# Substitutions in a minibinder against Motilimonas CutA

The target is the divalent-cation tolerance protein CutA from Motilimonas: MQQTFIMVLCSVPDNTEADKIATEILNAKLAACVTMQPNVYSMYHWQGEIHQDREVLMMIKTCSTLFEPLAEAIKAIHSYDTPEIIALPISQGEPRYLNWIDQVTQ

The starting design is an 82-residue minibinder: GEEEEAGRRRRRSRHSPLRDIIARMYLFLVYYVRRRRRGEEEISEEEEAIARLFLQILRQIANEGESDDSRLVRRLLRVLSQ

Computed backbone of the complex, before any changes:
Amino acid sequence: MQQTFIMVLCSVPDNTEADKIATEILNAKLAACVTMQPNVYSMYHWQGEIHQDREVLMMIKTCSTLFEPLAEAIKAIHSYDTPEIIALPISQGEPRYLNWIDQVTQ
Amino acid sequence: GEEEEAGRRRRRSRHSPLRDIIARMYLFLVYYVRRRRRGEEEISEEEEAIARLFLQILRQIANEGESDDSRLVRRLLRVLSQ
């Protein structure tokens, strides 16, 4: 089977934390690319209530085999006890682009 | 009214200064291990010495009890060994 790829979604409370996480995971070659969308409004269940926050959404592209070490790196840095860290498979992509993800995460 | 507080109710971690140090050691080690597995020729003697030191420190923290930091480090060491 060939290498497979994922987009990892991670919510953080602000741009400072997003920049810190992105810098660290890129330097460690745990991710090829991080795209960040600031000013996202999140609503969620927490401790029996619905909460609402302004957050930053991180979209992290990497190889599937790197999910566990990536998730542990994020957890070690992230300010939340239970951070959102979920992976979506990249079912299709332009082959040269997917190969680039593999190459830069070696 | 300070709205900053709402984002912190998702049980903000009380990041100890030790946790930041643990994260930095882990990030150094994960990249080091992956480069070593690829057979990278450019790993310096200084990097090897630092990796040994960081592993020694992390192993010490892992063995010191049942704190949140010790449990975190045990997970990180398992990931590094994979």
């Amino acid at each position: 089977m060939q290498q497979t790829f994922i987009m990892v979604l991670c919510s953080v409370p602000d741009n400072t934390e997003a920049d810190k996480i992105a810098t660290e995971i890129l330097n460690a070659k745990l991710a090829a690319c991080v795209t960040m969308q600031p000013n996202v409004y999140s609503m969620y269940h927490w401790q029996g209530e619905i909460h609402q926050d302004r957050e930053v959404l991180m979209m992290i592209k990497t190889c599937s085999t790197l999910f566990e070490p990536l998730a542990e790196a994020i957890k070690a840095i992230h300010s939340y006890d239970t951070p959102e860290i979920i992976a979506l498979p990249i079912s299709q992509g332009e082959p040269r682009y997917l190969n680039w993800i593999d190459q830069v995460t070696q | 009214g300070e709205e900053e507080e709402a984002g912190r109710r998702r049980r903000r971690s009380r990041h100890s200064p030790l946790r930041d140090i643990i994260a930095r050691m882990y990030l150094f080690l994960v990249y080091y291990v992956r480069r070593r597995r690829r057979g990278e020729e450019e790993i310096s003697e200084e990097e090897e010495a630092i990796a040994r030191l960081f592993l020694q420190i992390l192993r010490q923290i892992a063995n010191e009890g049942e704190s949140d930091d010790s449990r975190l480090v045990r997970r990180l060491l398992r990931v590094l060994s994979q």

An arginine-rich binder loop lies along the target's Tyr44, Trp46 and His78 to Asp81. The binder's first helix crosses a helical surface that includes Glu24, Ala28 and Ala76, and its third helix sits by the target's Glu68, Pro69 and Glu72.

Every structure and effect described here is a prediction, with no binding measurements behind it. Each round alters the template, meaning the best design so far, and is compared with it.

## Round 1: R10P and S13G

Binder Arg10 rests on target Tyr44 and Trp46, while binder Ser13 makes a backbone hydrogen bond with target Ser79. The modelled interaction is essentially unchanged, and the template stays. Proline keeps Trp46 and glycine has no stable contact, but binder Arg11 and Arg12 find new partners, perhaps compensating.

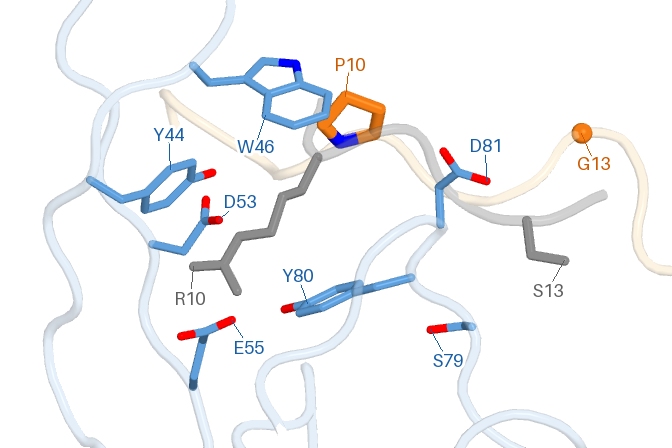
R10P and S13G near target Tyr44, Trp46 and Ser79, with old side chains gray, new ones orange and target residues blue. The close-ups each come from a single predicted structure, whose polar contacts are dashed; the text follows the consensus of the predictions, so the two can differ.

## Round 2: R9H and I50R

Binder Arg9 grazes target Trp46, and Ile50, in the binder's second helix, has no lasting target contact. The modelled interaction gets stronger, making this the new template. Neither new residue engages the target consistently, so the contacts leave the gain unexplained.

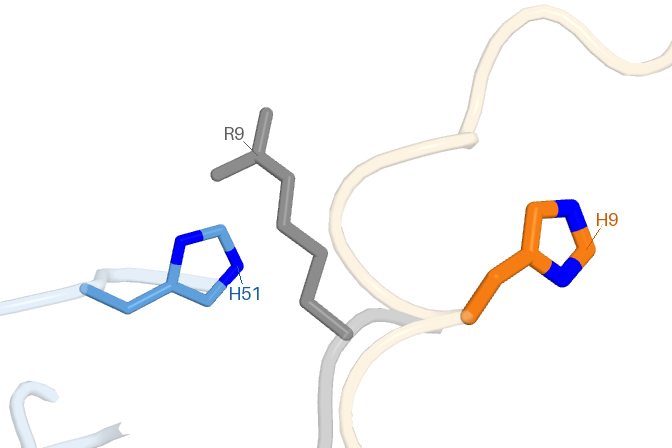
R9H beside target His51.

## Round 3: R11A and Y31W

Binder Arg11 lies against target Tyr44, Trp46 and Tyr80, forms a salt bridge with Glu55 and bonds backbone to backbone with Asp81. Binder Tyr31 covers target Ala28 and Lys29. The pair is expected to hurt and is dropped. Alanine retains only the backbone bond, and tryptophan finds no stable partner. Either loss could be responsible.

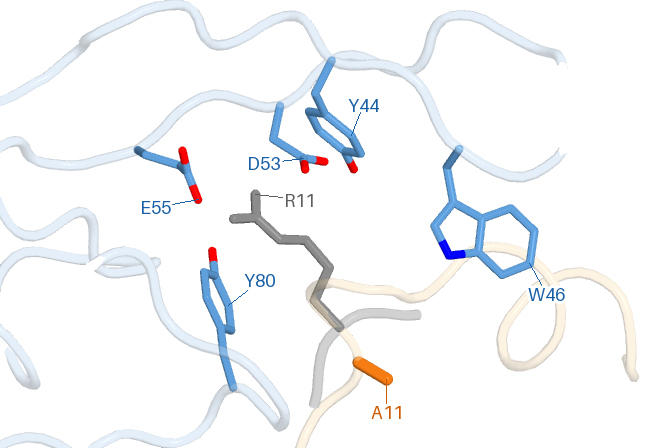
R11A with target Tyr44, Trp46, Glu55 and Tyr80.

## Round 4: R12S and H15F

Binder Arg12 brushes target Pro13, Asp14 and Ser79 to Asp81, and binder His15 hydrogen-bonds to the backbone of target His78. The modelled interaction weakens, so the template stands. Serine makes only glancing contact, and phenylalanine's side chain cannot hydrogen-bond. The binder shifts and loses its backbone bond to target Ser79, suggesting a disturbed loop.

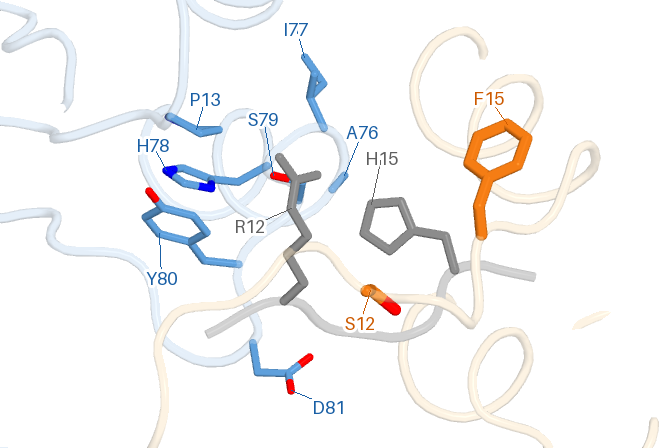
R12S and H15F near target Pro13, His78 and Ser79.

## Round 5: R19V and R24Q

In the binder's first helix, Arg19 leans on target Ala76 and Arg24 forms a salt bridge with target Glu24. These substitutions are expected to hurt badly and are discarded. Valine scarcely reaches Ala76, which also loses binder Ala23, and glutamine offers Glu24 only a neutral hydrogen bond. Lost packing and lost charge pairing may both contribute.

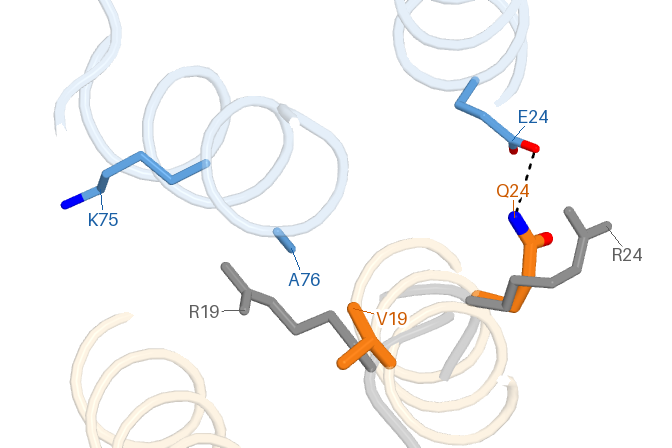
R19V and R24Q with target Glu24, Lys75 and Ala76.

## Round 6: R11Q, S13A and H15I

Binder Arg11 holds the target's aromatic cluster and Glu55, Ser13 bonds to target Ser79, and His15 to target His78. The modelled interaction holds level, and the template is kept. Glutamine and alanine preserve the backbone bonds to Asp81 and Ser79, while isoleucine settles on Ser79. This suggests that backbone pairing carries much of the loop's grip.

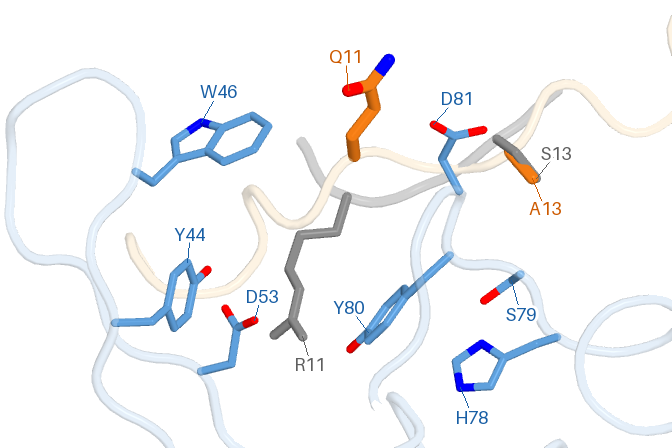
R11Q and S13A near target Tyr44, Trp46, Ser79 and Asp81.

## Round 7: R8D and D20I

Binder Arg8 touches target Pro13 and pairs with Asp14, while binder Asp20 pairs with target Lys20. No real change is predicted, and neither substitution is adopted. Both salt bridges vanish, but the first helix gains packing on target Glu24, Ala73 and Ile77. The bridges may be worth little, or the packing may offset them.

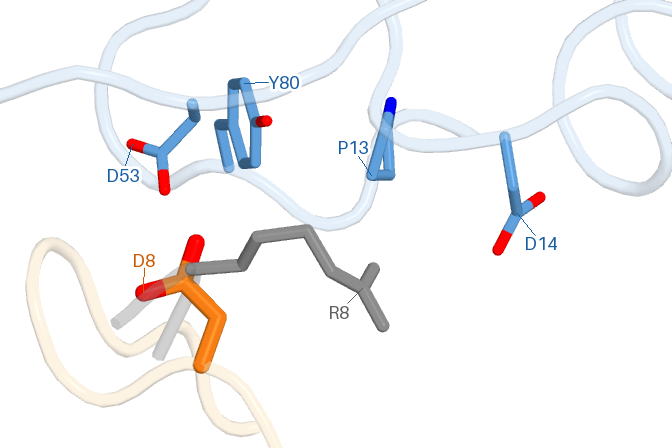
R8D with target Pro13 and Asp14.

## Round 8: R8M, S13Q and L27F

Binder Arg8 pairs with target Asp14, Ser13 bonds to target Ser79, and Leu27 sits on target Glu24 and Ala28. The modelled interaction gets weaker, leaving the template in place. Methionine has no firm contact, while glutamine keeps the backbone bond. Phenylalanine trades Ala28 for Ala73 and Ile77, and its bulk may explain why binder Ala23 leaves target Ala76.

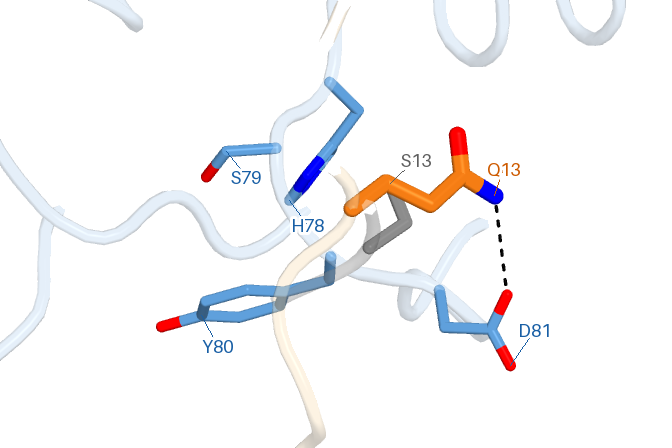
S13Q beside target Ser79 and Asp81.

## Round 9: R12K and L72K

Binder Arg12 skims the target loops around Pro13 and Ser79, and binder Leu72 just reaches target Glu72. The pair is expected to hurt and is set aside. Lys12 rests on Ser79, Lys72 makes no lasting contact, and binder His15 loses its bond to target His78. Keeping the positive charge at position 12 may not be enough.

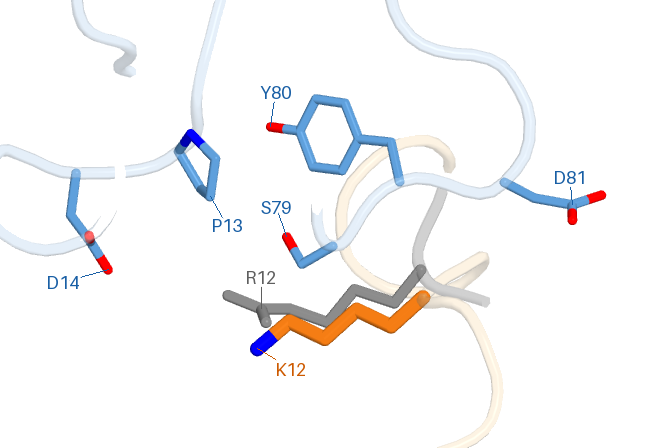
R12K near target Pro13, Asp14 and Ser79.

## Round 10: L27G and Y31K

Binder Leu27 and Tyr31 flank target Ala28, also touching Glu24 and Lys29, respectively. The modelled interaction gets much weaker, and the template remains. Lysine reaches target Asn27 and Ala28, but glycine hardly touches anything. Removing leucine probably leaves a gap, and glycine tends to destabilize helices, although the lost tyrosine could matter too.

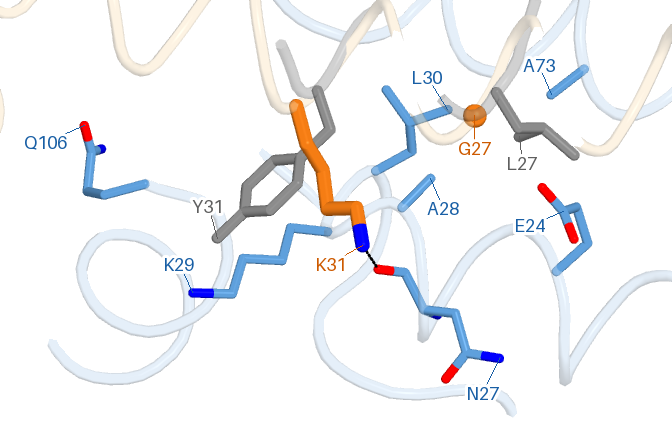
L27G and Y31K over target Glu24, Asn27, Ala28 and Lys29.

## Round 11: S13Y and R19F

Binder Ser13 nestles against target Ser79 and Asp81, and binder Arg19 against target Ala76. Together the substitutions are expected to hurt severely, so neither is kept. No reliable bound arrangement emerges. A ring might crowd either spot, but there are no trustworthy contacts to check.

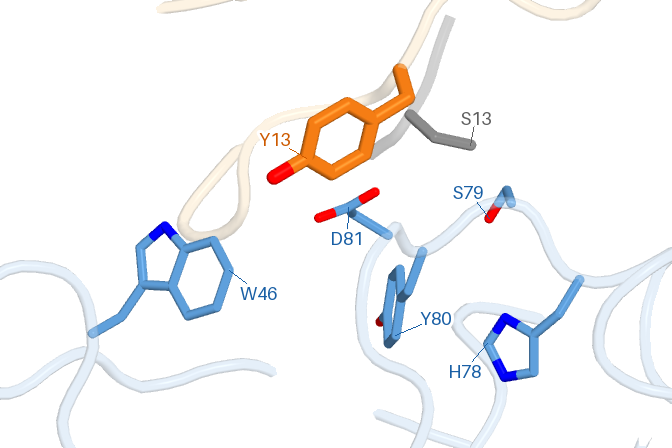
S13Y near target Ser79, Tyr80 and Asp81.

## Round 12: H15Q, Y26F and V79F

Binder His15 bonds to target His78, and binder Tyr26 bonds to the backbone of target Pro69 while covering Glu72 and Ala73. Binder Val79 meets target Glu68, Pro69 and Glu72. The modelled interaction weakens sharply, and the template is retained. The binder's placement becomes uncertain. Losing tyrosine's hydroxyl and crowding position 79 are plausible causes, as is the histidine change.

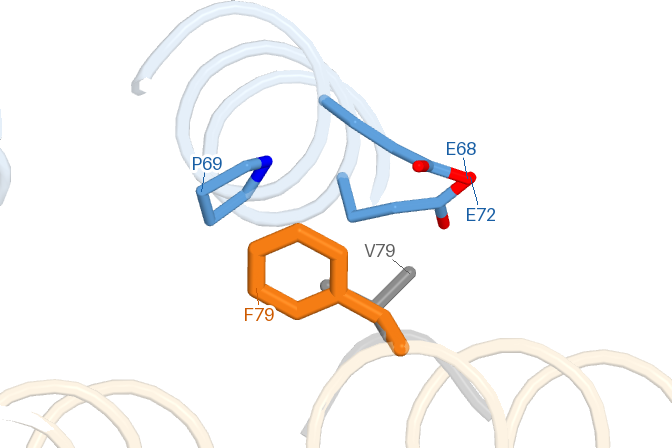
V79F, laid onto the template's pose, with target Glu68, Pro69 and Glu72.

## Round 13: H15K and R24I

Binder His15 bonds to the backbone of target His78, and binder Arg24 pairs with target Glu24. The substitutions are expected to hurt and go no further. Lysine bonds to target Ile77's backbone but approaches the positive Lys20, while isoleucine loses touch with Glu24. Both changes look electrostatically unfavorable.

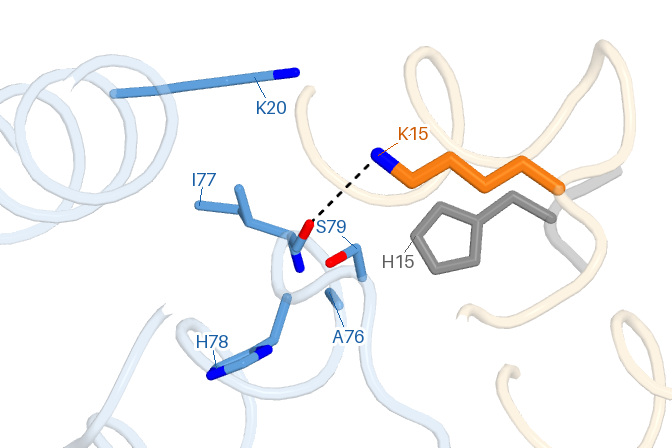
H15K near target Lys20, Ile77 and His78.

## Round 14: R10P, S13A and L76Q

Binder Arg10 contacts target Trp46 and His51, Ser13 bonds to target Ser79, and Leu76 lies on target Glu72. The modelled interaction strengthens, and all three enter the template. Proline keeps its packing and backbone bond with Trp46, alanine keeps the Ser79 backbone bond, and glutamine grazes target Ala76. Binder Arg12 gains a bond to Ser79, and binder Leu72 settles on Ala76. Proline may stiffen the loop, but the credit cannot be divided.

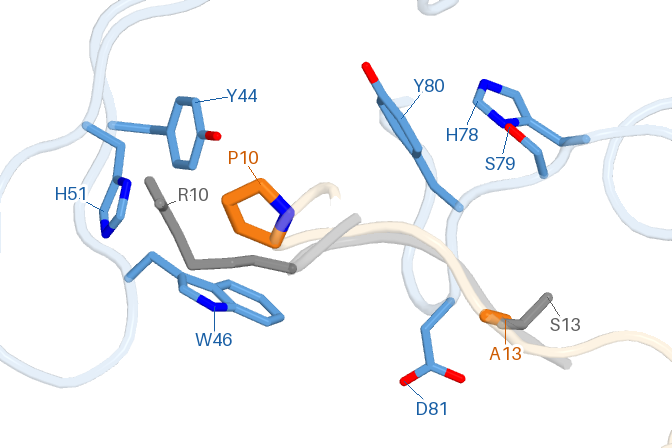
R10P and S13A with target Trp46, His51, Ser79 and Asp81.

## Round 15: P10M, R12G and L27R

Binder Pro10 sits on target Trp46, Arg12 engages target Pro13, Asp14 and Ser79, and Leu27 contacts target Glu24 and Ala73. The combination is expected to hurt greatly and is abandoned. The complex has no dependable arrangement. Possibly the loop becomes too flexible, or arginine brings a charge into a largely nonpolar patch.

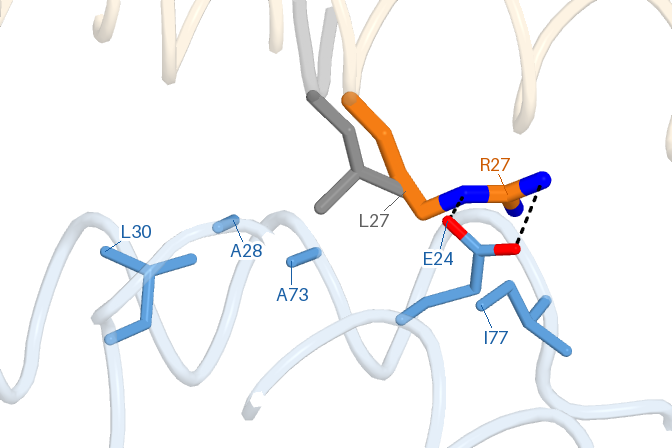
L27R among target Glu24, Ala28, Leu30, Ala73 and Ile77.

## Round 16: D20P, E40D and R71K

Binder Asp20 forms a salt bridge with target Lys20, whereas binder Glu40 and Arg71 have no regular partners on the target. The set is expected to help and becomes the template. None of the new residues holds a target contact, so the cause is unclear. Proline near the start of the first helix might favor a useful shape.

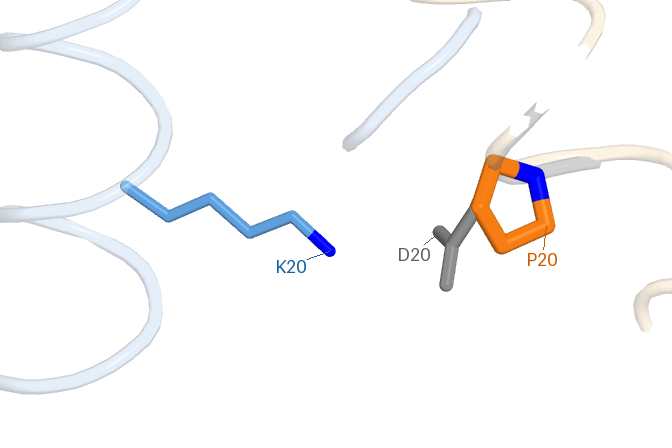
D20P beside target Lys20.

## Round 17: R24K and S44T

In this template, neither Arg24 nor Ser44 of the binder stays in contact with the target. The modelled interaction gets stronger, and both substitutions are carried forward. Lysine packs against target Glu24 and restores the salt bridge, while threonine stays clear. The recovered charge pair is the likelier cause, though it is not tested alone.

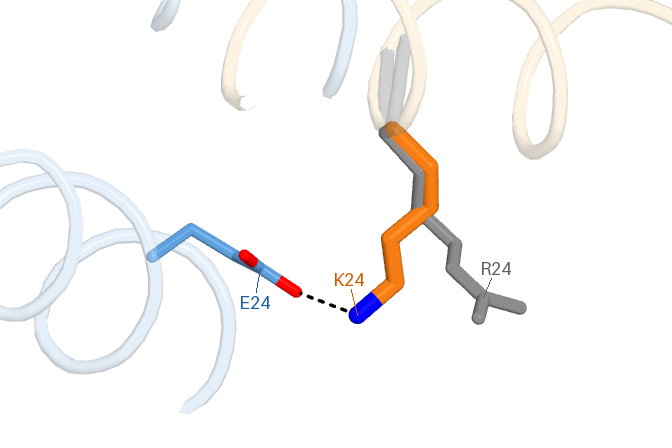
R24K with target Glu24.

## Round 18: H15N and R75K

Binder His15 bonds to target His78 and touches Ser79. Binder Arg75 pairs with target Glu72, close to the like-charged Lys75. The modelled interaction gets weaker, so the template is unchanged. Lysine preserves arginine's contacts, but asparagine holds none. The binder shifts and loses bonds to target Asp53 and Asp81, which points tentatively to position 15.

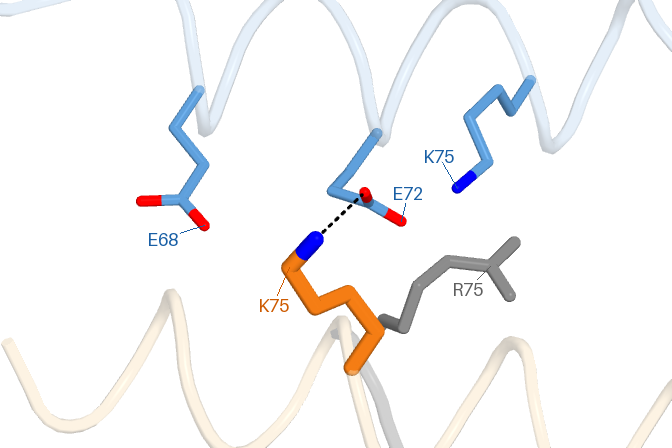
R75K near target Glu68, Glu72 and Lys75.

## What the target asks of a binder

The best design comes from round 17 and is predicted to bind far better than the start: GEEEEAGRHPRRARHSPLRPIIAKMYLFLVYYVRRRRRGDEEITEEEEARARLFLQILRQIANEGESDDSKLVRRQLRVLSQ

It carries R9H, R10P, S13A, D20P, R24K, E40D, S44T, I50R, R71K and L76Q, and its interface is modelled with confidence.

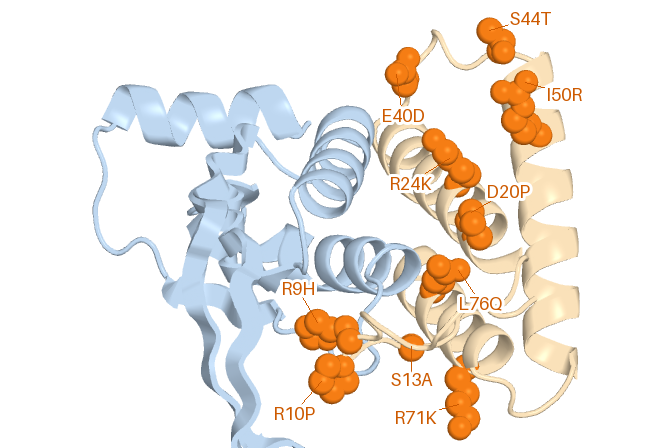
The final complex, with the target pale blue, the binder pale orange and side chains that differ from the start as orange spheres.

The predictions favor a binder loop that pairs its backbone with target Ser79 and Asp81, with a small residue at position 13 and proline at 10 against target Trp46. Binder Arg11 suits the target's aromatic and acidic cluster, although a variant with glutamine holds level. They also favor keeping binder Arg12, and His15 for the target's His78 backbone, with isoleucine the only replacement at 15 seen without a predicted loss.

Along the first helix, they favor binder Arg19 on target Ala76, a positive side chain at 24 facing target Glu24, leucine at 27, and Tyr31 over target Ala28 and Lys29. Binder Tyr26 and Val79 are best kept around target Pro69. Binder Arg34 bonds to the backbone of target Lys29 and Thr105, but is never varied. The salt bridges to target Asp14 and Lys20 appear dispensable.

The predictions argue against large side chains at binder position 13, neutral ones at 24, and glycine, phenylalanine or arginine at 27. Because substitutions always come in groups, each of these preferences is an inference.